The starting design was a 72-residue minibinder that laid its second, third and fourth helices against helices and an adjoining loop of its target, a RiboL-PSP-HEPN domain-containing protein from Gammaproteobacteria. All structures and binding effects described here were computed, not measured.

Target sequence: MKIRSLLELEEALDNDLAWRKHEISLITGQVSKSKNKIRSTLIRAAITLMYAHWEGHVKKSAQIYLTFLNHKAPKYSEMKDNFCHISLYEKFEEGFSIKRYTSQKEIFEYISSGLNCNFKVNCDKVVDTESNLKSQVFLNLMYQLGLDTTPFELRKNFIDQKLIKNRNAIAHGEKVSERELEEAYDDISNNLLSMIQTVHNMIKATASNSGFLKSS

Starting binder sequence: SALLEAMLARLERAVEANPPASYERFLDQTERELTRAFKTGEGISQDDLRRFFQAILETAARNPGFLAFMQQ

Computed backbone of the complex, before any changes:
């Protein structure tokens, strides 16, 4: 889908989140009706599915935002410094190295004069969740997009010790005790959607308020 | 910034030591730090980056061994 306007960005974000919320509602509804061994099996499936929507919406919403910015194509000189950093990071991933004199001259000249270029990045490549969206990977992505990480400062332990740890144990075929599964499920089902919604709302707000631009 | 000041201090120490290994260690560490800064959003400004790369180029102009190392 092309993201050419704020309305199209908002529609794309809303459409992506809506089916994810519906799937989470379906699986949590089945867990609530379940007992005994069936419940433990459904909880493992639910944790896996809820994690998939955490990674999925964070990744997709970041890609939607960058696609929107590629269309608006502001000059790097008008944008917050993180967007220059994403451009330089992309160059390093493509094989640039500062160890060569010619590379240092090129970077210096790029910084000194090239920030009059219009923003453009490969949205699929620069958004990297590492297929394991632990707190450090998530916070790095938020910094790269110029988003405020303050809402998530008290969430690192939840992400790493409740969400990621249990999803990884399940994915590796490890047996997690029923008590531990119940506690993780309770924490995740009560907290994860609000975290997904917070990322969603932050991207809508920053796009709407031109938060990608330097303050004048 | 603190990152800029740390990188400038390491540049000075590397050229004072003046063996090829000190240049390589400086450049390796600097590349890792810049990559991390770009990824984590550590507050290095566009002006700080310009000033740092200007300092490297000026230091290379004053230190033939460092320049020769980077031109290999």
């Amino acid at each position: 889908m092309k993201i050419r306007s704020l309305l199209e960005l908002e529609e794309a974000l809303d459409n992506d989140l809506a089916w994810r919320k519906h799937e989470i509602s379906l699986i949590t509804g089945q867990v609530s009706k379940s007992k005994n061994k069936i419940r433990s099996t459904l909880i493992r499936a639910a944790i896996t599915l809820m994690y998939a929507h955490w990674e999925g919406h964070v990744k997709k919403s970041a890609q939607i935002y960058l696609t929107f910015l590629n269309h608006k194509a502001p000059k790097y000189s008008e944008m917050k410094d993180n967007f220059c950093h994403i451009s330089l990071y992309e160059k390093f991933e493509e094989g640039f190295s500062i160890k060569r004199y010619t590379s240092q001259k090129e970077i210096f000249e790029y910084i000194s004069s090239g920030l009059n270029c219009n923003f453009k990045v490969n949205c699929d490549k620069v958004v990297d969740t590492e297929s394991n969206l632990k707190s450090q990977v998530f916070l790095n992505l938020m910094y790269q997009l110029g988003l405020d990480t303050t809402p998530f400062e008290l969430r690192k332990n939840f992400i790493d010790q409740k969400l990621i740890k249990n999803r990884n144990a399940i994915a590796h075929g490890e047996k997690v005790s029923e008590r531990e599964l119940e506690e993780a499920y309770d924490d995740i089902s009560n907290n994860l959607l609000s975290m997904i919604q917070t990322v969603h709302n932050m991207i809508k707000a920053t796009a709407s308020n031109s938060g990608f631009l330097k303050s004048s | 910034s603190a990152l800029l000041e740390a990188m400038l201090a390491r540049l000075e120490r590397a050229v004072e030591a003046n063996p090829p290994a000190s240049y390589e260690r400086f450049l390796d560490q600097t590349e890792r730090e810049l990559t991390r800064a770009f990824k984590t959003g550590e507050g290095i400004s566009q002006d700080d980056l310009r000033r740092f790369f200007q300092a490297i180029l000026e230091t290379a102009a004053r230190n033939p061994g460092f320049l020769a190392f980077m031109q290999q």

Binder helix 2 ran from the target loop at S97–K99 toward target H85 and Y89. Helix 3 followed the target helix bearing Q104, F108 and I111, and helix 4 met target Y101. Each candidate carried one binder mutation and was compared with the running best, initially the starting design.

The L57Q substitution was predicted to be roughly neutral for affinity. In helix 3, the leucine had touched target Y101, Q104, K105 and F108, whereas glutamine kept only F108. A backbone hydrogen bond from binder M70 to target Y101 also disappeared. The contacts did not explain this tolerance, and leucine was retained.

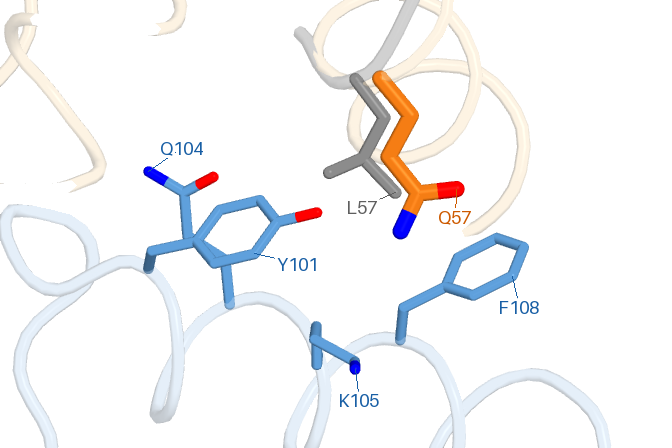
L57Q beside target Y101, Q104, K105 and F108, with the old side chain gray, the new one orange and target residues blue. Only one of the repeated predictions is pictured each time, with dashes for its possible hydrogen bonds; some don't hold up in repeat predictions, and the text doesn't count them.

Per the model, F53I probably lowered affinity sharply. This helix 3 phenylalanine had nestled among target I98, Q104, I107 and F108, and the mutant could not be placed reliably on the target. A shorter, branched side chain presumably could not fill this largely hydrophobic site as the ring had.

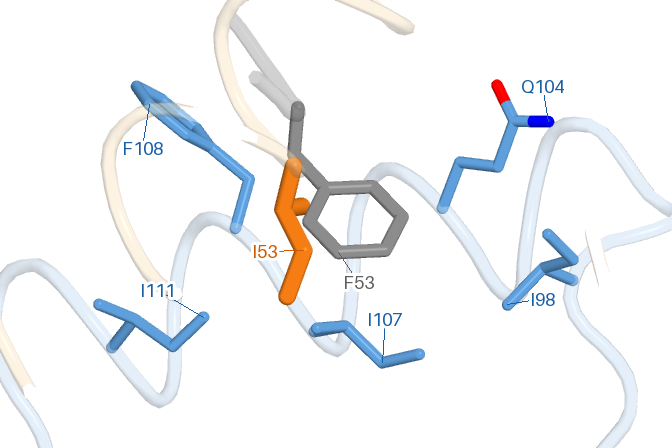
F53I, laid onto the earlier design's pose, with target I98, Q104, I107, F108 and I111.

For T40S, the computation gave essentially unaltered binding. Threonine and serine alike only grazed target N140 and Y143 from helix 2, so the lost methyl group probably contributed little. The mutation was not carried forward.

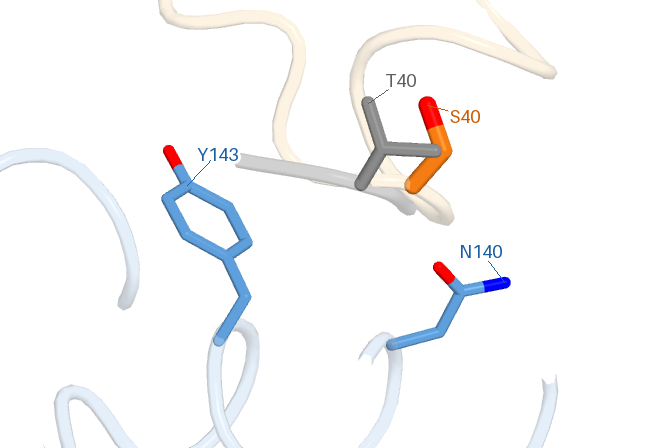
T40S with target N140 and Y143.

F38Y seemed to diminish predicted affinity greatly. The helix 2 phenylalanine had rested against target H85, L88, Y89 and F92, but tyrosine yielded no dependable bound structure. Its added hydroxyl may have crowded the site or been buried without a hydrogen-bond partner.

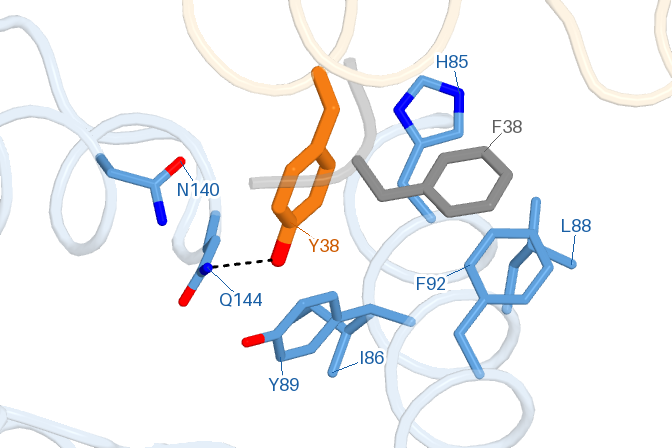
F38Y among target residues including H85, L88, Y89 and F92.

Against the running best, L27F likely tied on modelled binding. Leucine in helix 2 had contacted target K99, and the larger ring reached I98 too. Elsewhere, binder E24 gained a salt bridge to target K99 while binder Q46 lost its hydrogen bond to target D81. Gains and losses may have cancelled, and the starting design remained the running best.

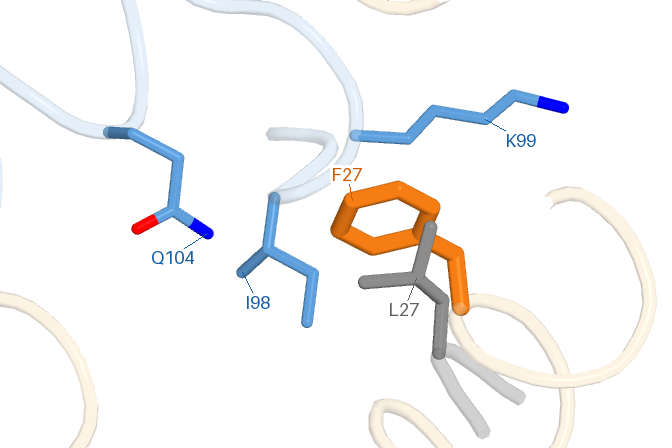
L27F near target I98, K99 and Q104.

The T35R substitution strongly enhanced predicted affinity. From helix 2, threonine had reached only target Y89. Arginine lay against both Y89 and F92, hydrogen-bonded to the F92 backbone and formed a salt bridge with target E93. Its long stem and charged tip appeared well suited to an aromatic patch bordered by an acid. Binder E31 and E24 also gained contacts, although binder K39 lost its salt bridge to target E130. This candidate became the running best.

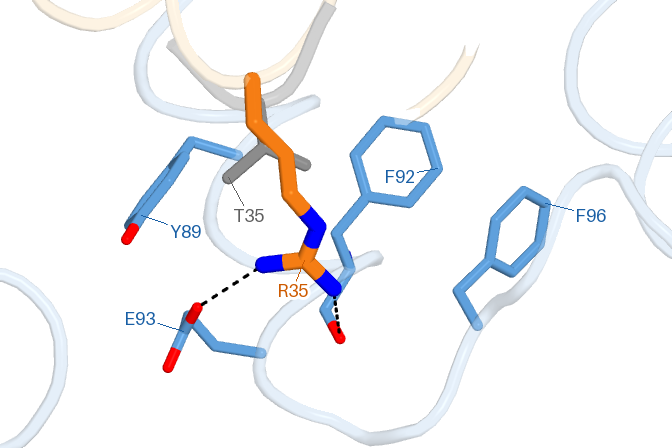
T35R with target Y89, F92, E93 and F96.

According to the model, E31I probably caused a steep fall in affinity. The helix 2 glutamate had touched target F92, S97 and I98, hydrogen-bonding to S97 and the I98 backbone. Isoleucine's side chain can form neither bond, which may explain why no convincing bound arrangement emerged.

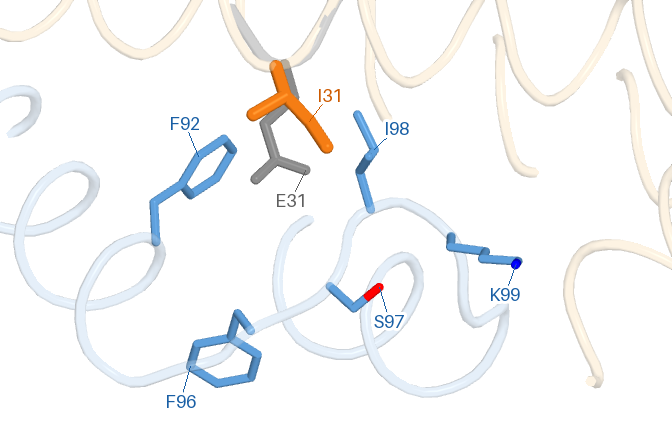
E31I beside target F92 and loop residues F96 to K99.

Weaker binding was computed for Q71G. Glutamine in helix 4 had leaned on target Y101, whereas glycine made no persistent contact. Binder A60 and Q72 picked up contacts with Y101, apparently without making up the difference. Glycine's flexibility may also have loosened the helix end.

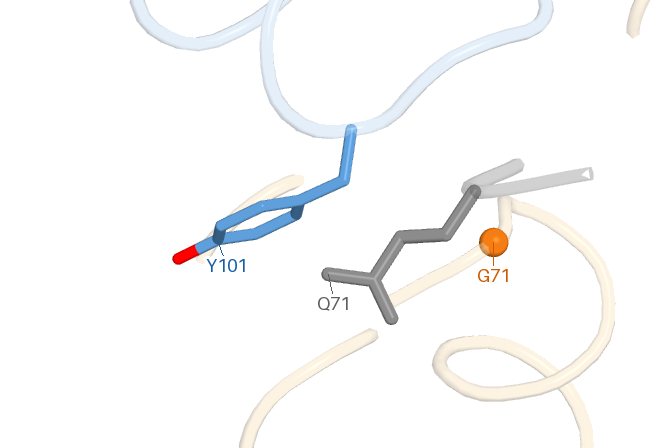
Q71G with target Y101.

Compared with the running best, Q46R likely lost on predicted binding. Glutamine in helix 3 had hydrogen-bonded to target D81 and touched C84 and L115. Arginine formed a salt bridge with D81 and hydrogen bonds to the backbone of target Y76 and M79, but left C84 and sat near target K214. Repulsion from that lysine and the lost packing may have outweighed the new polar bonds.

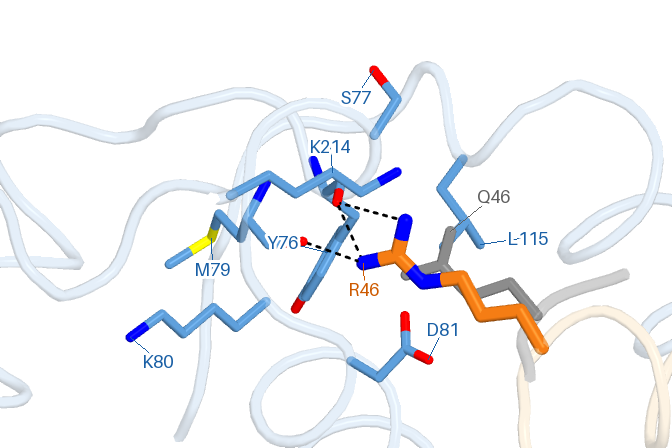
Q46R among target residues including Y76, M79, D81, L115 and K214.

The Q71R substitution reduced modelled affinity. Arginine still lay against target Y101, so the local contact did not account for the result. Indirect changes may have mattered, since binder E24 and M70 both lost their interactions with target K99, although binder K39 regained its salt bridge to target E130.

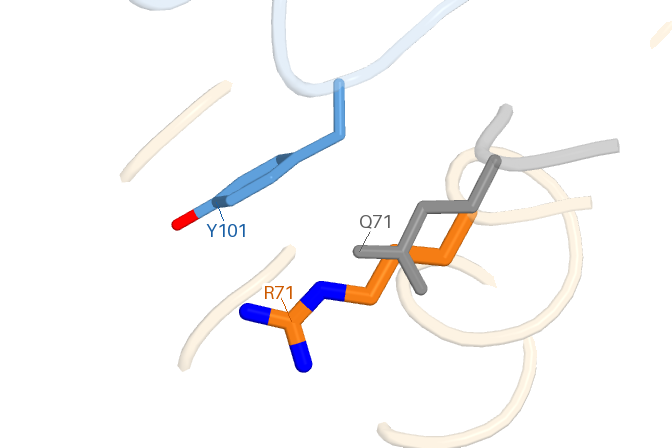
Q71R next to target Y101.

Per the model, Q46M probably boosted affinity substantially. Methionine kept glutamine's contacts with target C84 and L115 and added packing against D81, L88 and I111, while its backbone hydrogen-bonded to D81. A flexible, nonpolar side chain appeared to suit this mostly hydrophobic recess better than glutamine or arginine. The candidate, now T35R+Q46M, became the running best.

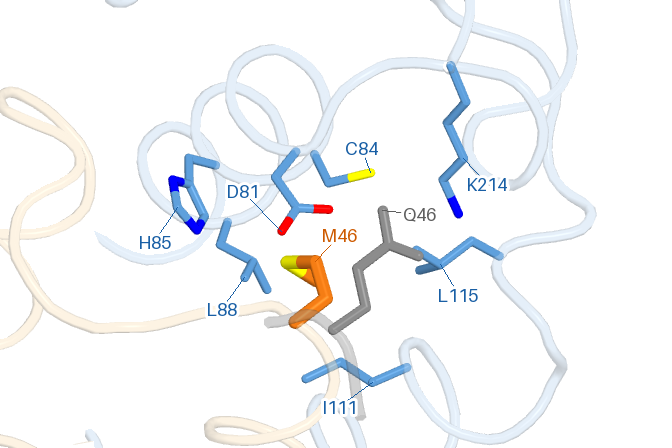
Q46M among target residues including D81, C84, L88, I111 and L115.

For R35Y, the calculation returned weaker binding. Tyrosine preserved the packing against target Y89 and F92, but replaced the salt bridge to target E93 with a hydrogen bond and no longer bonded to the F92 backbone. A neutral hydroxyl was seemingly an incomplete substitute for arginine's charged tip.

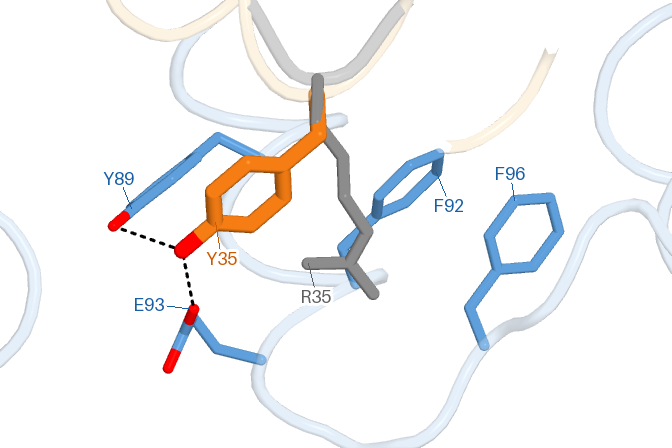
R35Y beside target Y89, F92, E93 and F96.

F53L appeared to diminish computed affinity severely. Leucine still touched target I107 and F108 but lost I98 and Q104, and binder M46 lost its contacts with target D81. Together with F53I, this suggested that hydrophobicity alone was insufficient and that the ring was needed to span the target's loop and helix.

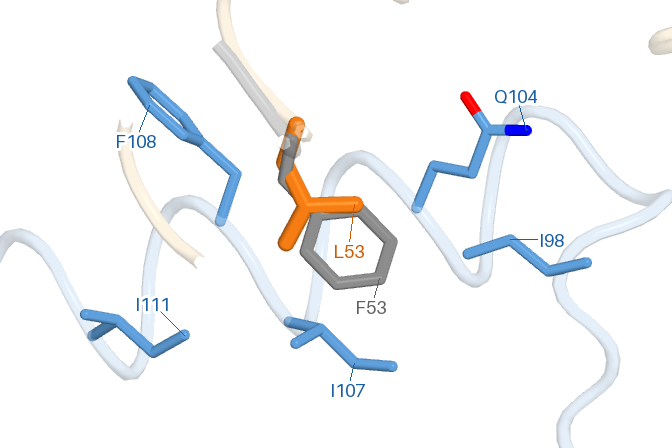
F53L with target I98, Q104, I107, F108 and I111.

Against the running best, M70W likely fell behind on predicted binding. Methionine in helix 4 had contacted target K99, Y101 and Q104, with a hydrogen bond between its backbone and that of Y101. Tryptophan exchanged K99 for target R100 and bonded to the target I98 backbone instead. The bulky indole may have disturbed a better fit along the loop.

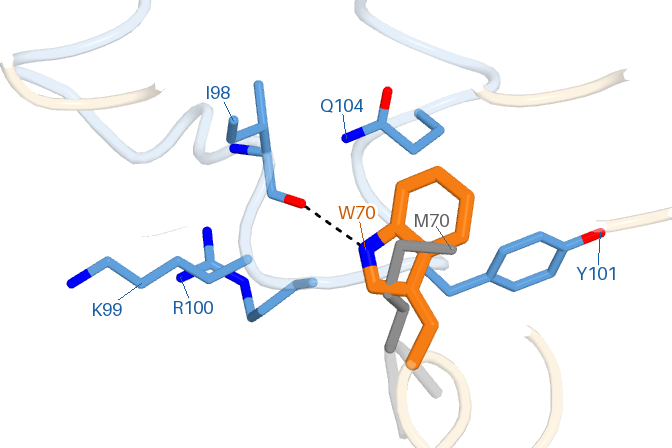
M70W near target I98, K99, R100, Y101 and Q104.

The F38L substitution was about neutral for predicted affinity. Leucine preserved the contacts with target H85, L88, Y89 and F92. Set beside F38Y, this suggested that the site required a fitting nonpolar side chain, though not necessarily a ring. The running best kept phenylalanine.

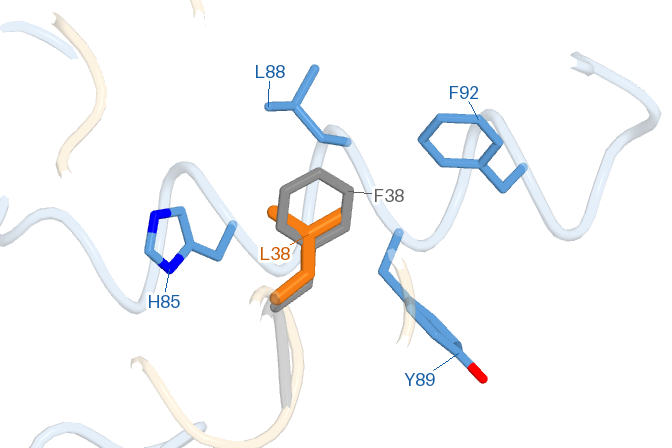
F38L with target H85, L88, Y89 and F92.

In the model, R35W probably lowered affinity. Tryptophan lay against target Y89 and F92 as arginine had, but made neither the salt bridge to target E93 nor the hydrogen bond to the F92 backbone. As with tyrosine, aromatic packing apparently could not replace those polar interactions.

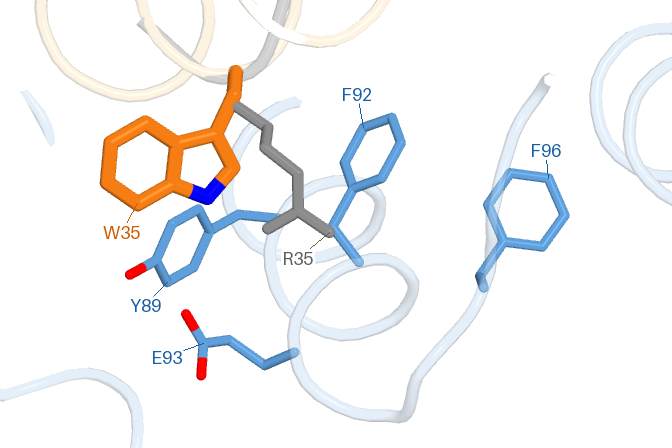
R35W beside target Y89, F92, E93 and F96.

Computed binding was weaker for Q71V. Valine touched target R100 instead of Y101, and binder M70 lost both its backbone hydrogen bond to target Y101 and its contact with target Q104. A short, β-branched residue may have shifted the way helix 4 sat on the target.

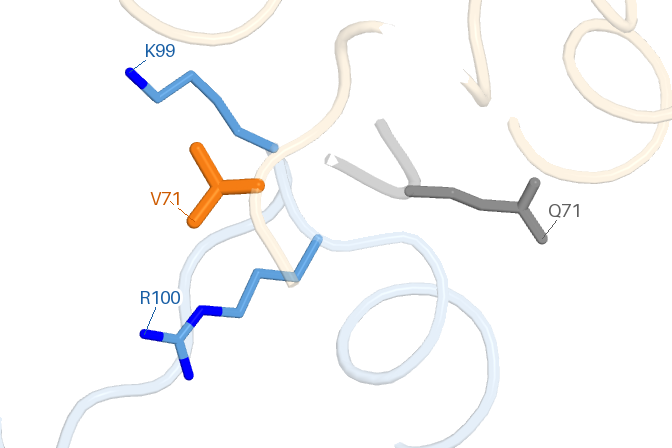
Q71V with target K99 and R100, the old binder laid onto the new pose.

The best design overall was T35R+Q46M, which had a confidently modelled interface and was predicted to bind far better than the starting design.

Final binder sequence: SALLEAMLARLERAVEANPPASYERFLDQTERELRRAFKTGEGISMDDLRRFFQAILETAARNPGFLAFMQQ

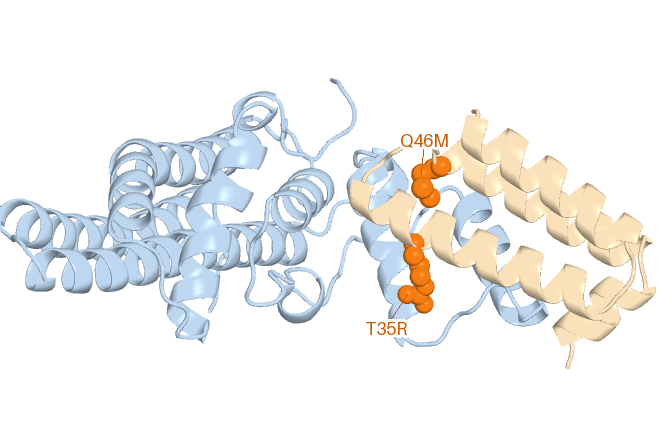
The whole final complex, with the target pale blue, the binder pale orange and the side chains of T35R+Q46M as orange spheres.

The predictions favored a binder that covered the target's hydrophobic surface and matched the polar groups along its edge. For packing, they favored phenylalanine at binder position 53, spanning target I98 and F108; phenylalanine or leucine at 38, against target L88 and F92; and methionine at 46, reaching target L88 and I111. For polar contacts, they favored glutamate at binder position 31, bonded to the target loop at S97 and I98, and arginine at 35, paired with target E93. Around target Y101, binder M70 and Q71 fared better than every replacement tried.

The predictions disfavored smaller aliphatic residues at binder position 53, a hydroxyl on the ring at 38, isoleucine at 31, arginine at 46, aromatics in place of arginine at 35, and tryptophan at 70. Binder positions 27, 40 and 57 each tolerated the one alternative tested, with no clear predicted gain.